Q: How does a nanobody grip a mostly helical surface that mixes acidic side chains with arginines, aromatic rings and isoleucines? The target is a Bacteroidota RNA polymerase sigma70 factor, possibly just one domain. Numbering is sequential along each chain, not by an antibody scheme.

Target: MNKIIEGCQNNEQSSQRRLYELYAKRMVAVCLRYTDDYEIARDLMHDGFIKVFHCIADYRGYGSFEGWLRRIFVNLSLDYIKKRINRVDIEQVDCLSERERDDFSLTQDIDTMAIYDAIKQLPEVARTIFNMFNIDGYSIKEIGEQLNMSSEAVRSQHSRAKERLRRILMKE

Starting nanobody: QVQLVESGGGLVQAGGSLRLSCAASGFTVSEKNIYWYRQAPGKEREWVAAILRIFGLTEYADSVKGRFTISRDNAKNTVYLQMNSLKPEDTAVYYCYVYKGGKYWGQGTQVTVSA

In silico complex, binder last:
């Protein structure tokens, strides 16, 4: 692994190809979680490796390398999403209370496939916030900064997303 | 205006070969990822091959790997799909595809492989 990273930092095509082969499948899955559009996700993933090879000279070895990669592909997916959101007014939800946000406890018997299928059914903004907060480790403040939303709006959308997911996942 | 025009399809016996062309206009083929997809009757469109703008890296679906080769000719602004050892399962309409601020598909070219 370190040999492949060093080769990419030196612009060696063989190392760049190896890195692509090792991670492409995992990174398209990251993009697909956000876009729910296979052709878009595949294209973002392919262009994302161009960004990886430009940025890999700046990789200092802090944290995991896959974590570093994943952040790049999350950011590219968010850039795509933000362009779509900015062309359409962001939905504001002013009817939900933050006092109800701790009802969601769905950690038992959660099948990864069932969660991903339920996430697909969310509206785009709610899906994006849920992915960022629950899967990719963003704080409410960071999400608000990324999506140009108040923390209150982010919490409202997140609470809405959790309620929809609860209904989908507990439906039998 | 982005436009993609496929050609080279036809009827061929199993084991035969065909070469598909995708002539592009409105963008330079070396500056975008270009994809081949196919759609068999009654099935969803599926990815077949890609040629990437990053150093011309090529990629193939498992079902065609080793039999199909994607390439491009930058002077003619054209992408090719060389299809060898064709099987009846390869029968489909073949499309080239590019993303450039939106999705662009060609009209498709029919490939029919008889047993």
């Amino acid at each position: 692994m370190n040999k492949i990273i060093e080769g990419c930092q030196n612009n060696e095509q063989s190392s760049q190809r190896r890195l692509y082969e090792l991670y492409a499948k995992r990174m398209v899955a990251v993009c697909l979680r956000y876009t729910d559009d296979y052709e878009i996700a595949r294209d973002l993933m392919h262009d994302g490796f161009i960004k990886v090879f430009h940025c890999i000279a700046d990789y200092r070895g802090y944290g995991s390398f896959e974590g570093w990669l994943r952040r790049i592909f999350v950011n590219l997916s968010l850039d795509y999403i933000k362009k779509r959101i900015n062309r359409v007014d962001i939905e504001q939800v002013d009817c939900l209370s933050e006092r109800e946000r701790d009802d969601f406890s769905l950690t038992q018997d959660i099948d990864t496939m069932a969660i991903y299928d339920a996430i697909k059914q969310l509206p785009e903004v709610a899906r994006t916030i849920f992915n960022m907060f629950n899967i990719d480790g963003y704080s409410i403040k960071e999400i608000g900064e990324q999506l140009n939303m108040s923390s209150e709006a982010v919490r409202s959308q997140h609470s809405r997303a959790k309620e929809r997911l609860r209904r989908i996942l507990m439906k039998e | 205006q982005v436009q993609l025009v496929e050609s080279g399809g036809g009827l061929v016996q199993a084991g035969g070969s065909l070469r598909l062309s995708c002539a592009a206009s409105g963008f330079t083929v070396s500056e975008k990822n270009i994809y081949w997809y196919r759609q068999a009757p009654g099935k969803e469109r599926e990815w077949v091959a890609a040629i990437l703008r990053i150093f011309g890296l090529t990629e193939y679906a498992d079902s065609v790997k080793g039999r199909f080769t994607i390439s491009r000719d930058n002077a003619k602004n054209t992408v090719y799909l060389q299809m060898n050892s064709l099987k009846p399962e390869d029968t489909a309409v073949y499309y080239c595809y590019v993303y450039k601020g939106g999705k662009y598909w060609g009209q498709g070219t029919q490939v029919t492989v008889s047993a």

A: It must satisfy the charges it covers while fitting against the nonpolar groups between them. All structures and binding changes here are computed, not measured.

Q: Take the binder's Leu52 to Met, Leu57 to Lys and Thr58 to Leu. This variant and the starting design are predicted to bind about equally: true or false?

A: False; predicted binding is far worse, with no reliable pose. In CDR2, Leu52 originally rests against target His46, and Leu57 against target Arg17 and Tyr20, while Thr58 grazes Arg17. Lysine might repel that arginine, but the substitutions cannot be judged separately.

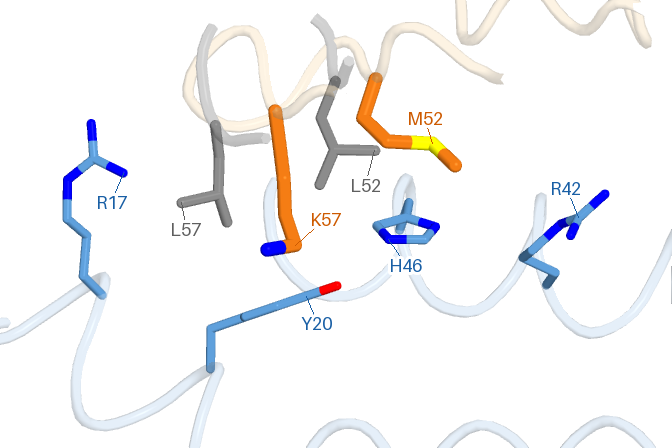
Leu52 to Met and Leu57 to Lys near target Arg17, Tyr20, Arg42 and His46, with old side chains gray, new ones orange and target residues blue. Here and below, any dashes link polar atoms that lie close in one sampled model; a bond that most other predictions lack is treated as absent in the text.

Q: Does Lys103 to Asn disrupt association?

A: Yes, severely, in the prediction. This CDR3 lysine forms salt bridges with target Asp37 and Glu39 and lies against Ile40. With the shorter, neutral asparagine, no convincing complex emerges, suggesting that the acidic patch needs the lysine's charge and reach.

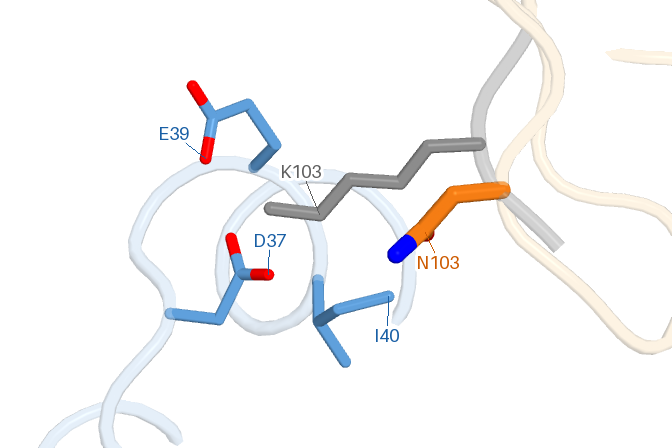
Lys103 to Asn beside target Asp37, Glu39 and Ile40.

Q: Would Leu57 to Met be expected to raise or lower binding?

A: It is predicted to raise it, and this becomes the running best. Methionine touches the same target residues as leucine, Arg17 and Tyr20. Its flexible, unbranched chain may fit them better, though the contacts alone do not explain the gain.

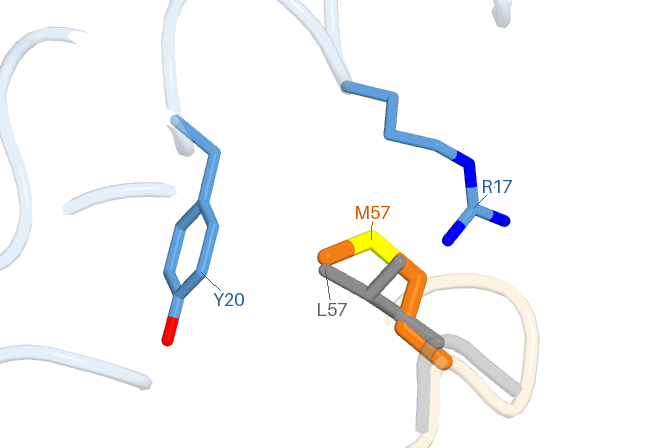
Leu57 to Met beside target Arg17 and Tyr20.

Q: Should I prioritize Lys32 to Tyr, Ile54 to Thr and Glu59 to Ile together?

A: No; predicted binding falls sharply and the pose becomes uncertain. Lys32 in CDR1 has no steady contact to lose, but Ile54 covers target Ile50 and Phe53. Glu59 hydrogen-bonds to target Tyr20 and His46 and pairs with Arg42, which isoleucine cannot do. No single substitution can be blamed.

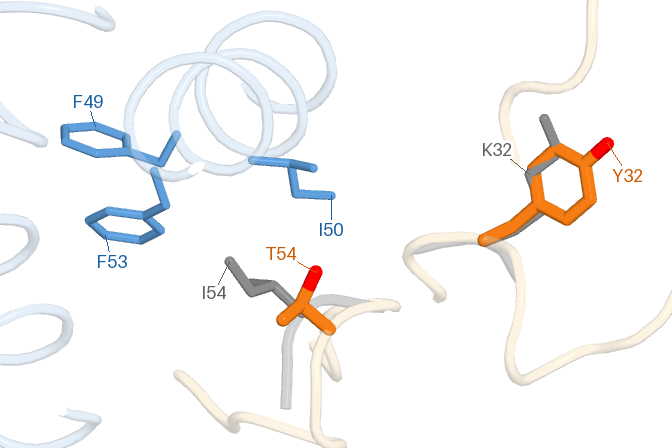
Ile54 to Thr and Lys32 to Tyr, laid onto the earlier design's pose, with target Phe49, Ile50 and Phe53.

Q: Could Arg53 to Gly with Gly101 to Arg boost predicted affinity?

A: No, the pair is predicted to reduce binding greatly, leaving no dependable pose. Glycine removes Arg53's salt bridge to target Asp47 and its packing against Ile50. That loss is a plausible cause, though arginine at CDR3 position 101, previously without steady contact, may also interfere.

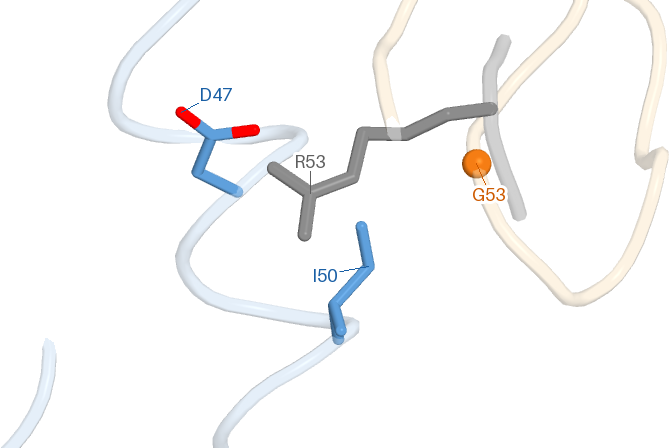
Arg53 to Gly beside target Asp47 and Ile50.

Q: What is the expected outcome of Gly56 to Ile?

A: Predicted binding is comparable, so the running best stays. Neither residue makes lasting contact with the target. Elsewhere, the binder's Tyr99 gains target Tyr80, while Met57 loses target Tyr20.

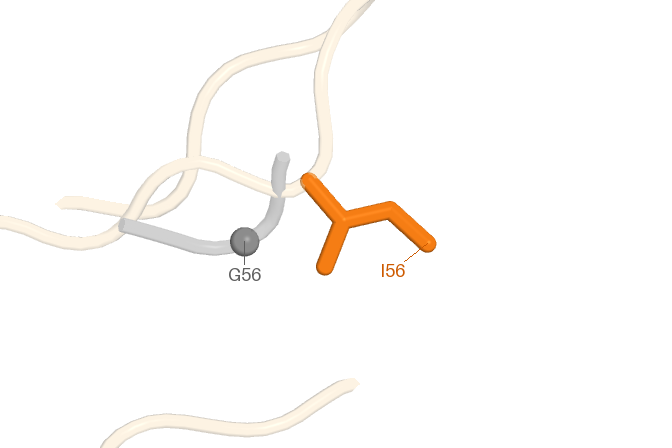
Gly56 to Ile, with no target residue close enough to draw.

Q: Now Phe55 to Gly, Gly56 to Ile and Thr58 to His. Is it true that this variant is expected to bind about as well as the running best?

A: No, it is predicted to bind better, and all three substitutions carry forward. Phe55's packing against target Gln13 and Gln16 disappears, Ile56 brushes them instead, and His58 makes a backbone hydrogen bond with target Arg17. The binder's Leu52 gains target Ile50, and Met57 takes over Phe53 from Ile54. Glu59 trades its bonds to target Tyr20 and Arg42 for a salt bridge with Arg17. CDR2 seems to resettle as a whole.

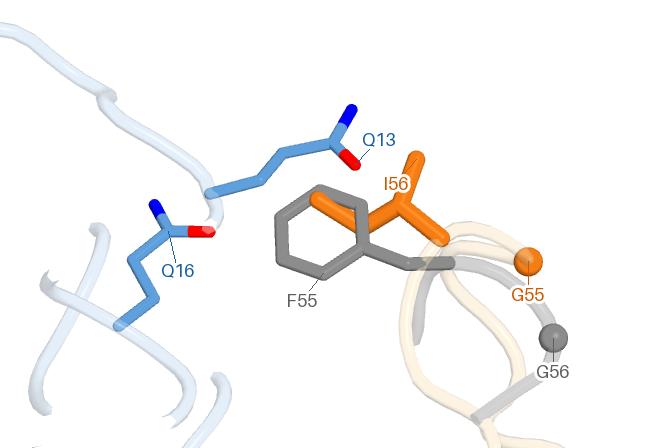
Phe55 to Gly and Gly56 to Ile near target Gln13 and Gln16.

Q: Do Asn33 to Ile and Leu52 to Pro disrupt association?

A: Yes, predicted binding is far weaker, with no trustworthy placement. Isoleucine cannot replace Asn33's hydrogen bonds to target Asp43 and Asp47. Proline may distort CDR2 where Leu52 meets target His46 and Ile50. Either could be responsible.

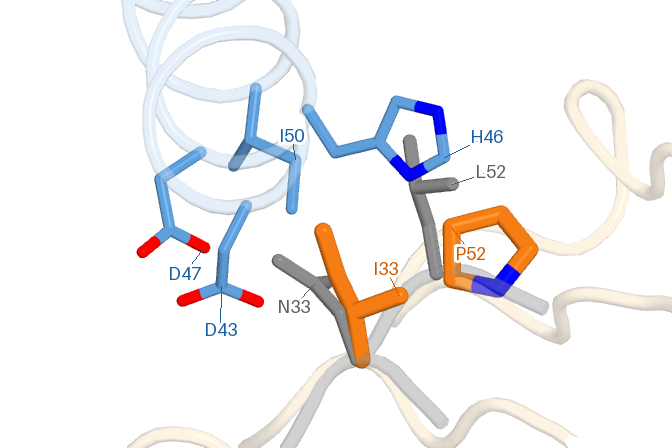
Asn33 to Ile and Leu52 to Pro near target Asp43, His46, Asp47 and Ile50.

Q: Would Tyr35 to His with Tyr99 to Met be expected to raise or lower binding?

A: The pair is predicted to lower it by a lot. Tyr35 lies against target Arg42, Asp43 and His46, hydrogen-bonding to the last two; histidine keeps only the Asp43 bond. Met99 retains Tyr99's contact with target Ile40 and adds Asp43. The binder's His58 and Glu59 also lose their bonds to target Arg17, so the damage may extend beyond the substituted positions.

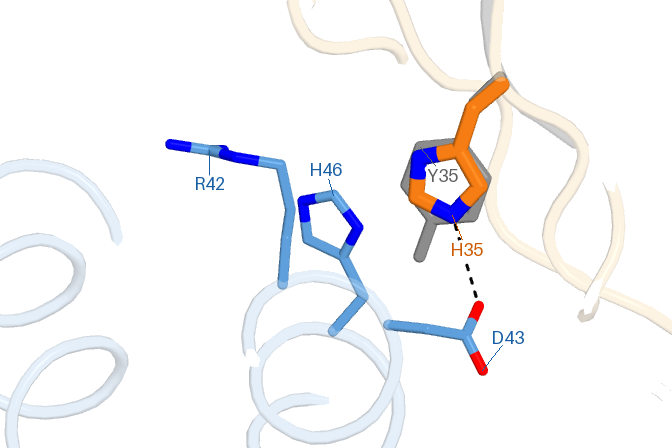
Tyr35 to His beside target Arg42, Asp43 and His46.

Q: Is Ile54 to Thr with Gly102 to Glu worth prioritizing?

A: Yes; predicted binding rises, making this the running best. Threonine, branched like isoleucine, still meets target Ile50. Glu102 in CDR3 finds no steady partner, just like the glycine, and Met57 gains target Gln16. These small differences leave the gain largely unexplained. Thr54 also appeared in an earlier variant that fared badly, so its companions or setting evidently matter.

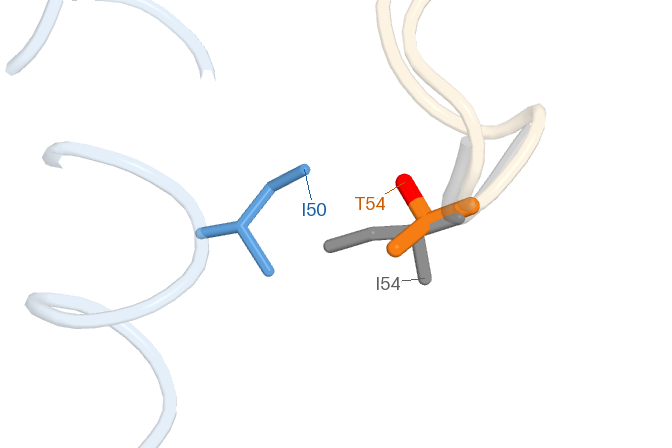
Ile54 to Thr beside target Ile50.

Q: Could Arg53 to Leu, Ile56 to Phe and Tyr97 to Asp strengthen predicted binding?

A: No, they are expected to weaken it greatly, and no clear pose remains. Leucine cannot keep Arg53's salt bridge with target Asp47. Phenylalanine adds bulk where Ile56 touches target Gln13, and aspartate puts negative charge where Tyr97 rests on target Glu39. Each is a possible liability.

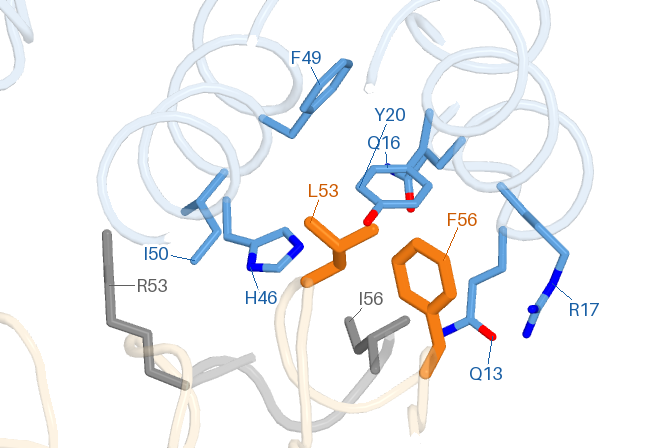
Ile56 to Phe and Arg53 to Leu, with target residues including Gln13, Gln16, His46 and Ile50.

Q: What is expected of Lys32 to His?

A: Computed binding is similar, and the substitution is not kept. Neither side chain engages the target steadily, which probably explains the tolerance, although Met57 loses target Gln16.

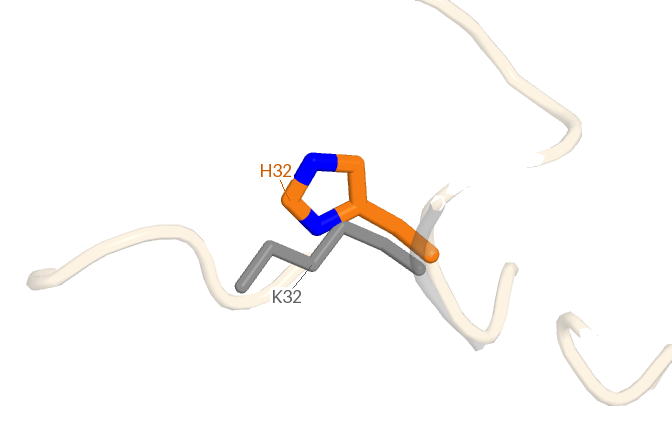
Lys32 to His, with no target residue near enough to draw.

Q: Ala50 to Tyr with Thr54 to Tyr is predicted to bind about as well as the running best. True or false?

A: False; predicted binding is worse. The binder's Ala50 only skims target His46, whereas Tyr50 packs against it and hydrogen-bonds to target Tyr20. However, Tyr54 loses threonine's contact with target Ile50. The binder's Tyr99 gains target Asp43, but Tyr37 loses target Tyr38 and Glu59 loses Tyr20. The added bulk may displace useful packing.

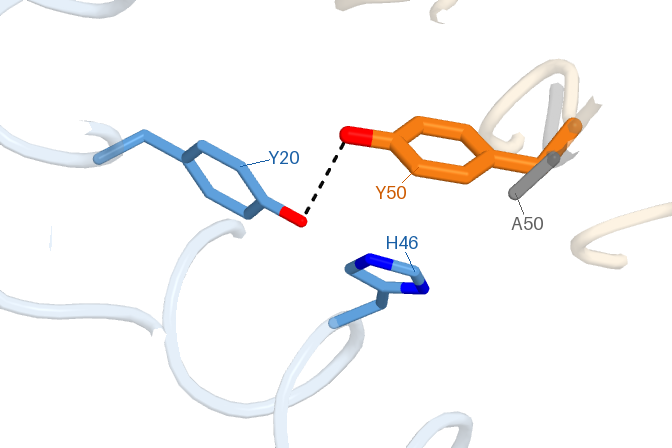
Ala50 to Tyr beside target Tyr20 and His46.

Q: Do Tyr35 to Asn and Glu59 to Pro disrupt association?

A: No, predicted association is about unchanged, and the running best stands. Asn35 only grazes target Asp43 and His46. Pro59 gives up the salt bridge to target Arg17 but packs against Tyr20 and His46. The binder's Asn33 and His58 lose bonds to target Asp43 and Arg17, respectively. In possible compensation, Trp47 reaches target His46, Ile56 reaches Gln16, and the binder's Asp62 pairs with target Lys25.

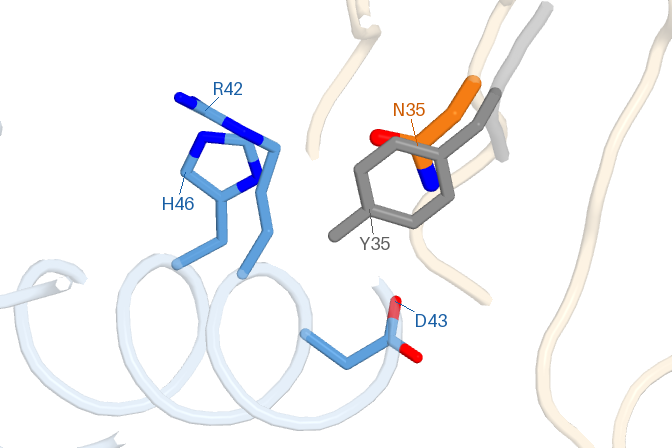
Tyr35 to Asn beside target Arg42, Asp43 and His46.

Q: Would Asn33 to Asp with Tyr35 to Asn be expected to raise or lower binding?

A: The prediction is a steep drop. Position 33 abandons target Asp43 and Asp47 to hydrogen-bond with His46, and Asn35 keeps none of tyrosine's contacts. Glu59 regains its bonds to target Tyr20 and Arg42, but the binder's Tyr37, Leu52 and Met57 lose some packing. Since Asn35 is tolerated alongside Pro59, repulsion between Asp33 and the target's aspartates is a reasonable suspect, though Pro59 is also absent here.

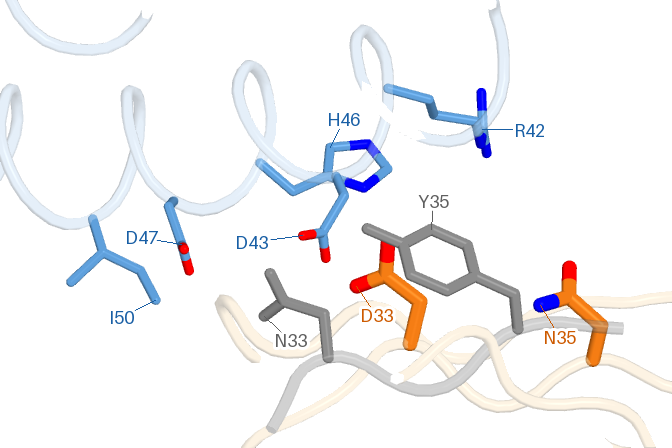
Asn33 to Asp and Tyr35 to Asn near target Arg42, Asp43, His46, Asp47 and Ile50.

Q: Which design is best overall?

A: The one carrying Thr54, Gly55, Ile56, Met57, His58 and Glu102. It is predicted to bind far better than the start, with a confidently modelled interface.

Final nanobody: QVQLVESGGGLVQAGGSLRLSCAASGFTVSEKNIYWYRQAPGKEREWVAAILRTGIMHEYADSVKGRFTISRDNAKNTVYLQMNSLKPEDTAVYYCYVYKGEKYWGQGTQVTVSA

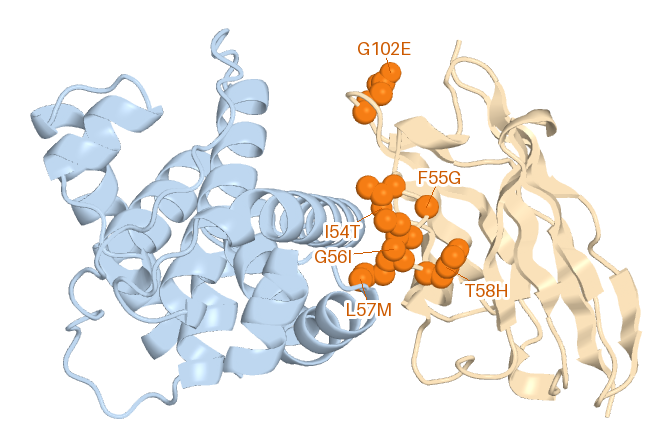
The final complex, with the target pale blue, the binder pale orange and side chains that differ from the start as orange spheres.

Q: What does this target want from a binder?

A: The predictions favor positive charges and hydrogen-bond donors facing its acids: binder Lys103 at target Asp37 and Glu39, Arg53 at Asp47, and Asn33 at Asp43 and Asp47. Of these, only Lys103 is tested alone. Binder Tyr37, Trp47, Tyr97, Tyr99 and Trp105 supply aromatic packing around the target's Tyr38 to Arg42 stretch. Tyr35 serves target Asp43 and His46, though Asn35 with Pro59 does about as well.

In CDR2, the predictions favor flexible, nonpolar Met57 against target Arg17 and Tyr20, with His58 and Glu59 engaging Arg17, and modestly sized Leu52 and Thr54 on target Ile50. They argue against neutralizing Lys103 and, less directly, against removing Arg53, placing acids at binder positions 33 or 97, or putting bulky rings at both 50 and 54.